# Substitutions in a minibinder against cytidine deaminase

The target is a cytidine deaminase from Eubacteriales, an enzyme that converts cytidine to uridine.

Target sequence, possibly a single domain: MITDEALIEQARQAMTNAYVPYSKFHVGAALLTKTGKVYTGCNVEIASFGATNCAERTAVWKAVSEEGRLEIEKIAIVSDDPGYIYPCGICRQVLAEFADDEMQIIATNKSGEYRVVRFGDILPNAFRSF

Starting 71-residue minibinder: HHHHNHKLTDEEWERLLERLRRLMRKVGISPYARGKEGFLDYMVDKLGTAEAVAEQLDAMYEDPDQVGIPQ

Here is the predicted structure of the unmutated complex.
């Protein structure tokens, strides 16, 4: 299985492709599927603002487009944020569609530190069955 | 002291942030998503004044399918 540090590095490489002409705030994500594959994403800002997409969703869309079914083992998120970055509320719901409570979130900061948290601890009782 | 866009007062900045949060909620982006400050800086740079930015954000709110981020 890929190490947490190697997954973070893939997220950082994806972050360099972020399309952020408006906010200038770069985010990258790398998810590991339970089948052992890695999919990456970066945030993409669009002038029609509602079409803007986060890094996590970009990675999920790629994974579903390639595999058809998706079960996420862990996801690393990197960004320009000096504090630890976590999925936003909408991205948490997208992740909840393809993950159980035991999915690991690798939250990073700009200094290169990271912590691993359990998805169930940041989105308890998600709308999985609704 | 101000740690936001130099052209704006703290009051102007906070009112623009609130307009942006409202727009974000309407279009399905979490109002807690990071990067709002850079986005407002971009808007002020393009439009020049807090009033023009507020007008643009309000127009985007009223018709998000037709009104977008200024180029």
């Amino acid at each position: 299985m890929i190490t947490d540090e190697a997954l973070i590095e893939q997220a950082r490489q994806a972050m360099t492709n972020a399309y952020v002409p408006y906010s200038k705030f770069h985010v990258g994500a790398a998810l590991l599927t339970k089948t052992g594959k890695v999919y990456t994403g970066c945030n993409v800002e669009i002038a029609s603002f509602g079409a803007t997409n986060c890094a996590e969703r970009t990675a999920v869309w790629k994974a579903v487009s390639e595999e058809g079914r998706l079960e996420i083992e862990k996801i690393a998120i990197v960004s320009d944020d000096p504090g630890y970055i976590y999925p936003c509320g909408i991205c948490r719901q997208v992740l909840a569609e393809f993950a159980d409570d035991e999915m690991q979130i690798i939250a990073t900061n700009k200094s290169g530190e990271y912590r691993v948290v359990r998805f169930g601890d940041i989105l308890p009782n998600a709308f999985r069955s609704f | 002291h101000h740690h936001h866009n130099h052209k704006l007062t703290d009051e102007e900045w906070e009112r623009l942030l609130e307009r942006l949060r409202r727009l974000m909620r309407k279009v399905g982006i979490s109002p807690y998503a990071r990067g709002k400050e850079g986005f407002l800086d971009y808007m002020v740079d393009k439009l020049g004044t807090a009033e023009a930015v507020a007008e643009q954000l309000d127009a985007m709110y009223e018709d998000p399918d037709q009104v977008g981020i200024p180029q």

The site is mostly loops, offering the target's aromatic Y22 and F25 and acidic D81, along with its helical F49. Structures and outcomes alike are computed predictions, not laboratory measurements.

Each mutant is compared with the parent sequence, the best design so far. Residues belong to the binder unless marked as the target's.

## G38T and Q71I

Q: What do G38T in helix 2 and Q71I at the C-terminus do?

A: Predicted binding is greatly reduced. G38 grazes target Y22 and S23, and Q71 hydrogen-bonds to target Y22, but the mutant cannot be placed reliably. Crowding by threonine or loss of that bond could be responsible.

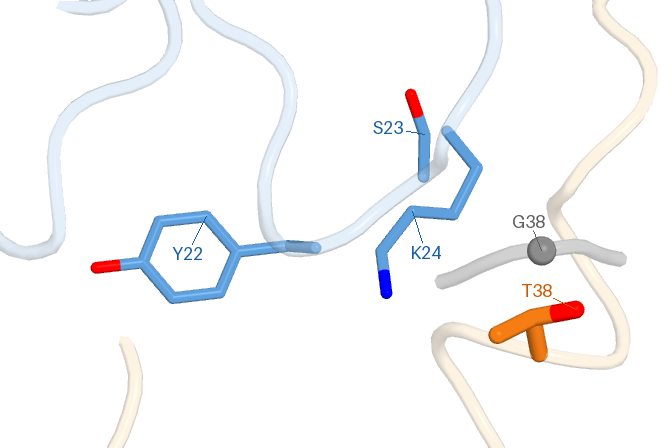
G38T beside target Y22, S23 and K24, with the old residue gray, the new orange and the target blue. Here and below, any dashes link polar atoms that lie close in one sampled model; the text follows the consensus of the predictions, so the two can differ.

## I29E and G35Q

Q: How does the loop substitution I29E fare with G35Q in helix 2?

A: The mutant ranks lower. Position 29 leaves target F49 and T52 for target I90, while Q35 meets target S23 and F25 and hydrogen-bonds to target E45. Putting a charge at a hydrophobic contact may outweigh those gains.

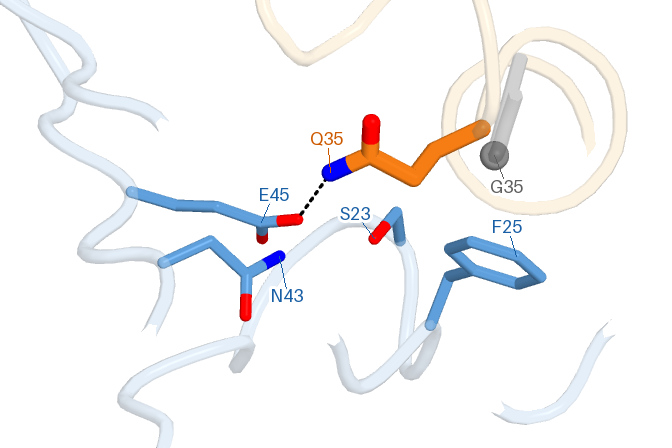
G35Q with target S23, F25, N43 and E45.

## L20F and I29L

Q: What follows from L20F in helix 1 plus I29L?

A: Predicted affinity is lower. F20 keeps the contact with target F49, but L29 loses target F49 and T52 and only brushes target I90. Isoleucine's shape may matter, though neither substitution is isolated.

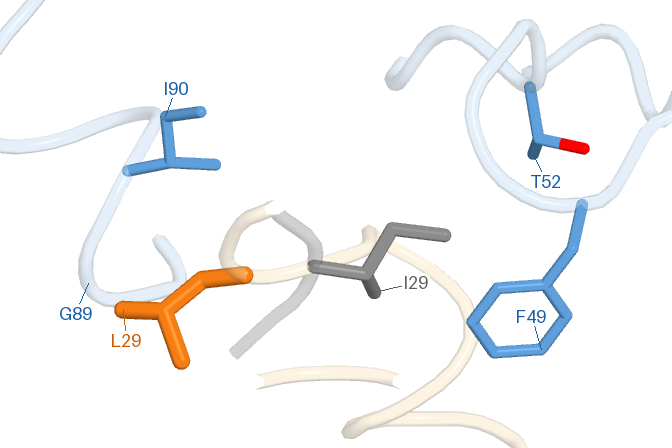
I29L with target F49, T52 and I90.

## G38L and M60V

Q: What about G38L with M60V in helix 3?

A: This pair ranks far lower. The original residues lightly touch the target, G38 at target Y22 and S23 and M60 at target F49, whereas the mutant has no dependable pose. As with threonine, position 38 may lack room.

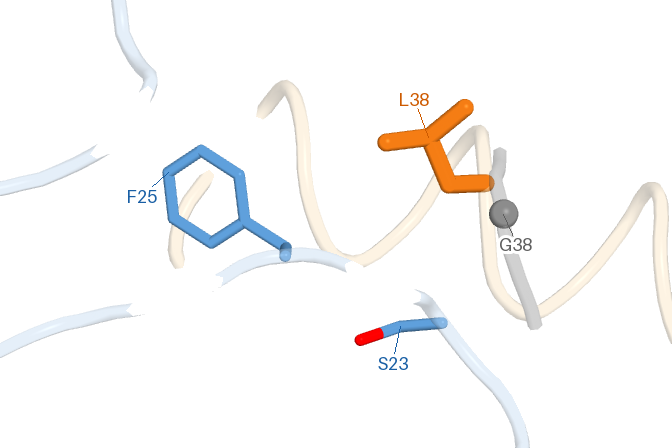
G38L near target S23 and F25.

## R34M

Q: What does R34M in helix 2 do alone?

A: Predicted binding is improved, and this becomes the parent sequence. Arginine lies against target F25 and forms a salt bridge with target D81. Methionine instead reaches target Y22, E45, F49 and T52, suggesting that a flexible, nonpolar chain suits this aromatic-rich surface.

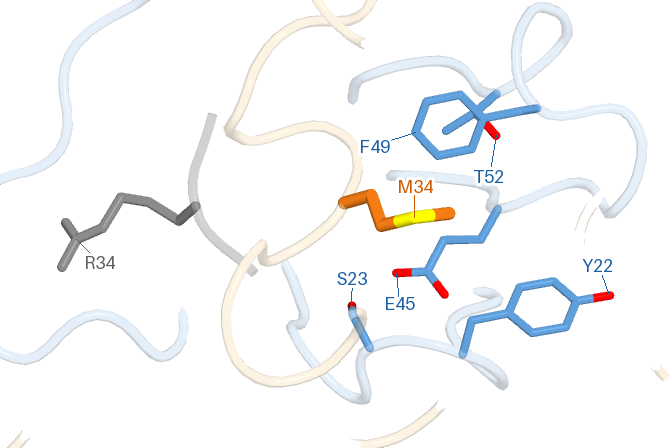
R34M with target Y22, E45, F49 and T52, the old binder overlaid on the new pose.

## V27H and M60Y

Q: How do V27H in helix 1 and M60Y fare?

A: Predicted affinity is much lower. V27 contacts target F49 and G50, while H27 finds no lasting partner. Y60, like methionine, meets target F49, so losing valine's nonpolar packing seems the likelier cause. M34 and F39 also lose target Y22.

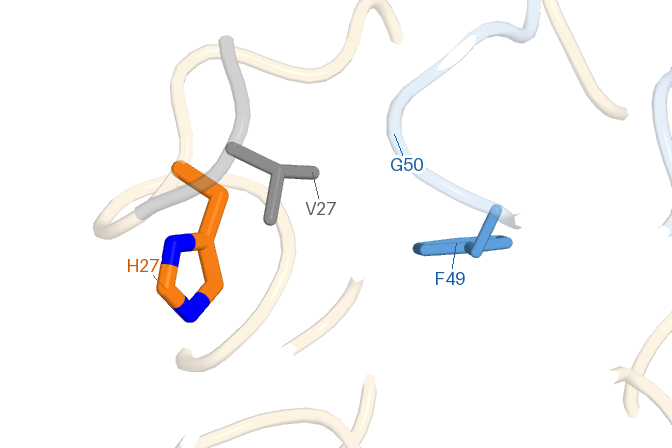
V27H beside target F49 and G50.

## I69Y

Q: What happens with I69Y in the C-terminal loop?

A: The design ranks far lower. I69 rests against target Y22, A47 and F49, with a backbone hydrogen bond to target A47. With tyrosine the pose becomes uncertain, perhaps because a rigid ring disturbs that backbone pairing.

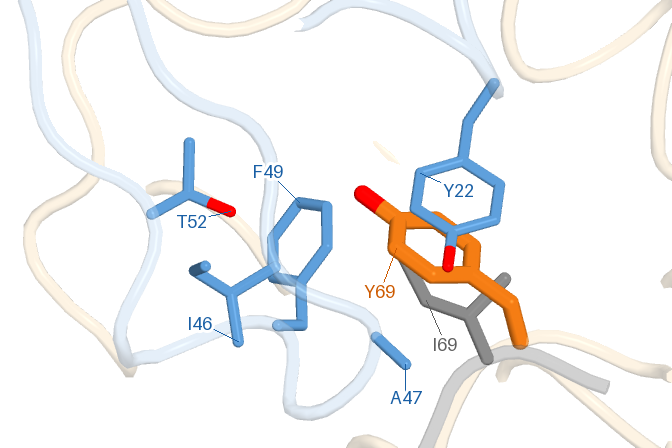
I69Y among target Y22, A47 and F49.

## G28E and F39R

Q: What comes of G28E in the loop and F39R in helix 2?

A: Predicted binding is sharply reduced. G28 skims target R57 and I90, and F39 nestles against target Y22 and F49. No reliable arrangement emerges for the mutant, which may miss glycine's flexibility, the aromatic packing or both.

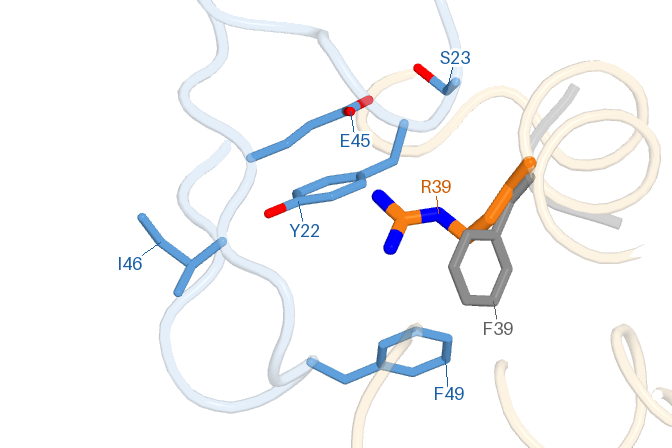
F39R with target Y22, E45 and F49.

## G68W and Q71S

Q: How does the C-terminal loop respond to G68W and Q71S?

A: The mutant ranks much lower. G68 lightly touches target A47 and Q71 hydrogen-bonds to target Y22, but their replacements cannot be located confidently. Tryptophan may be too bulky, or serine too short.

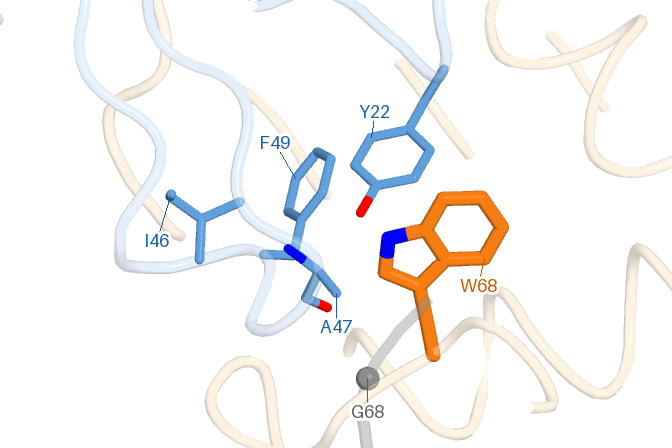
G68W near target Y22, I46, A47 and F49.

## A33L and M60E

Q: What is the effect of A33L in helix 2 with M60E?

A: Predicted affinity is far lower. A33 sits against target N53 and C54, its backbone hydrogen-bonded to target N43, and M60 contacts target F49. The mutant's placement is doubtful, possibly through crowding by leucine or a charge beside the aromatic ring.

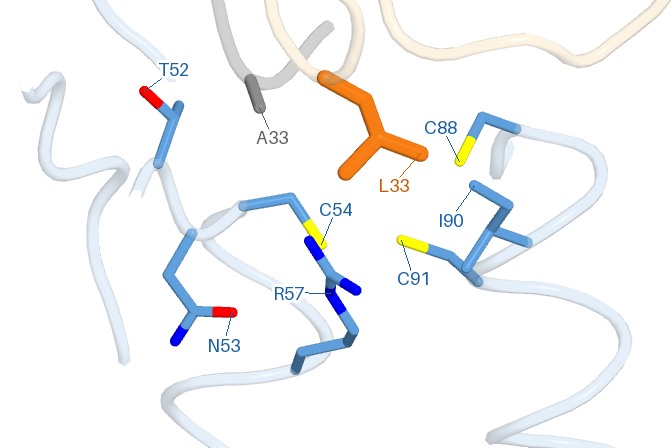
A33L among target N53, C54 and C88.

## Y32L and I69Y

Q: What if the loop substitution Y32L accompanies I69Y?

A: Predicted binding is reduced. Position 32 keeps target I85 but loses target F25. Y69 retains isoleucine's packing partners, yet trades the backbone bond with target A47 for a hydrogen bond to the backbone of target I46. Tyrosine can therefore fit, but perhaps less favorably.

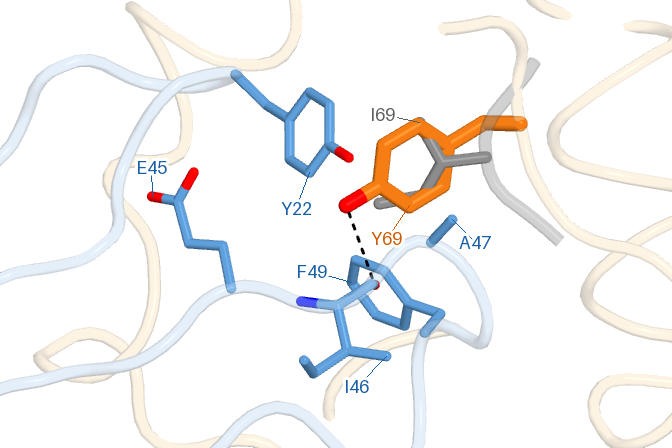
I69Y with target Y22, I46, A47 and F49.

## Y32H and I69M

Q: How do Y32H and I69M fare at those same positions?

A: The mutant ranks higher, and both substitutions are carried forward. H32 loses target F25, keeps target I85 and adds a hydrogen bond to the backbone of target Y86. Flexible M69 preserves isoleucine's contacts, including the backbone bond, while M34 gains target F25, D81 and P82. Either substitution could supply the benefit.

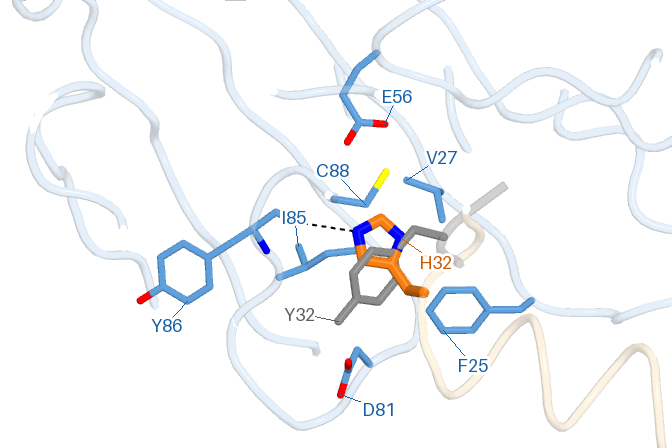
Y32H with target F25, I85 and Y86.

## G35E

Q: What does G35E do by itself?

A: Predicted binding is essentially unchanged, so the parent sequence stays. Glycine only brushes target S23 and F25. Glutamate leans on target F25 and hydrogen-bonds to target N43, but repulsion from nearby target E45 may cancel the gain.

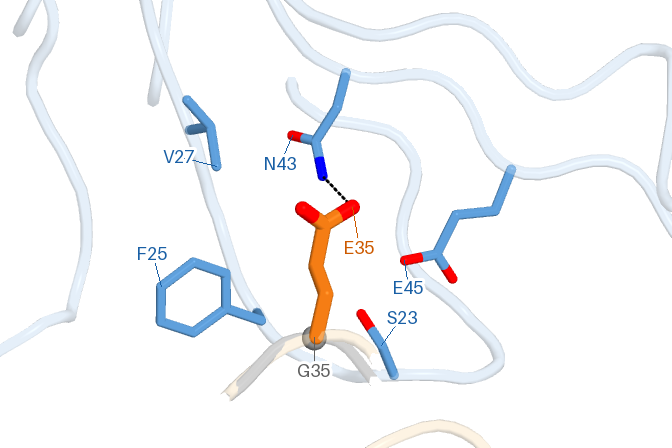
G35E beside target F25, N43 and E45.

## V27Y and Y42I

Q: What results from V27Y together with Y42I in helix 2?

A: Predicted affinity is much lower. V27 contacts target G50 and Y42 contacts target Y22, whereas the mutant yields no trustworthy pose. Extra bulk at 27 or a lost aromatic partnership at 42 could explain it.

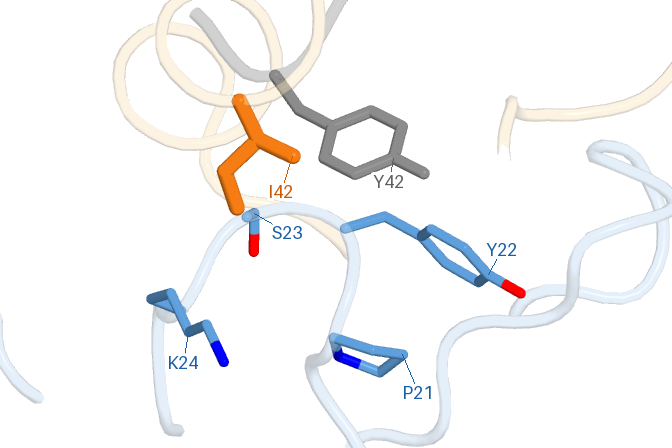
Y42I near target P21, Y22 and S23.

## I29F and P64Q

Q: Where do the loop substitutions I29F and P64Q rank?

A: They rank far lower. I29 fits against target F49, G50 and T52, while P64 merely grazes target S48. The new contacts are uncertain, but the result is consistent with a preference for isoleucine at 29. Losing proline's rigidity may also matter.

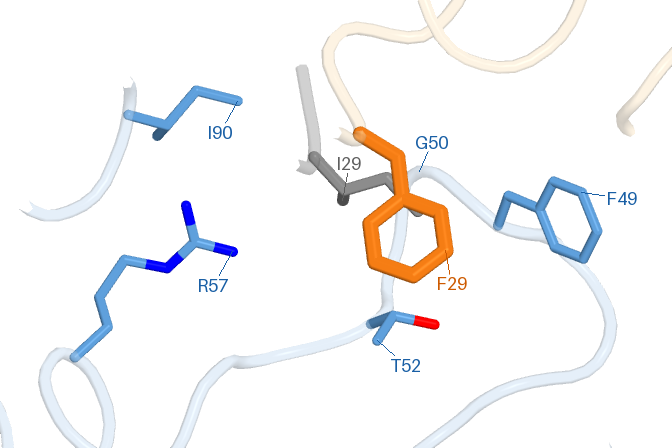
I29F among target F49, G50 and T52.

## G35A and K36A

Q: What do G35A and K36A do in helix 2?

A: Predicted binding is improved, and both are kept. A35 turns glycine's glancing contact with target F25 into packing, without glutamate's charge. Neither K36 nor A36 holds a steady target contact, so contacts cannot explain any effect there. Alanine's preference for helices may contribute.

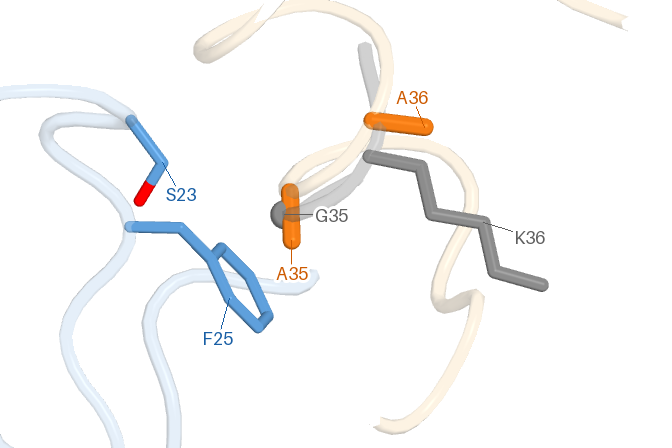
G35A and K36A with target S23 and F25.

## The final design

The best design carries Y32H, R34M, G35A, K36A and I69M. It ranks far higher than the start, and its interface is confidently predicted.

Final sequence: HHHHNHKLTDEEWERLLERLRRLMRKVGISPHAMAAEGFLDYMVDKLGTAEAVAEQLDAMYEDPDQVGMPQ

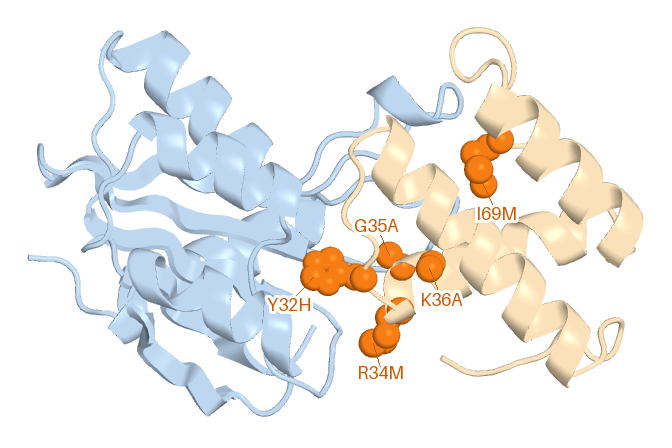
The final complex, with the target pale blue, the binder pale orange and side chains that differ from the start as orange spheres.

## What this target wants from a binder

The predictions favor a nonpolar cluster around target F49, supplied by binder L20, L23, M24, V27, I29, F39, M60 and M69. Target Y22 is met by aromatic F39 and Y42 and a hydrogen bond from Q71. Position 69 favors a nonaromatic hydrophobic residue that preserves backbone pairing with target A47.

Around target F25, the favored combination is histidine at 32, flexible methionine at 34 and small alanine at 35. All contact that ring in the final model, where M34 also reaches target D80, D81 and P82.

The predictions disfavor tyrosine at 69. More tentatively, because the evidence comes from paired substitutions, they argue against enlarging G28, A33, G38 or G68, replacing V27, I29, Y42 or Q71, or putting charges into the nonpolar cluster.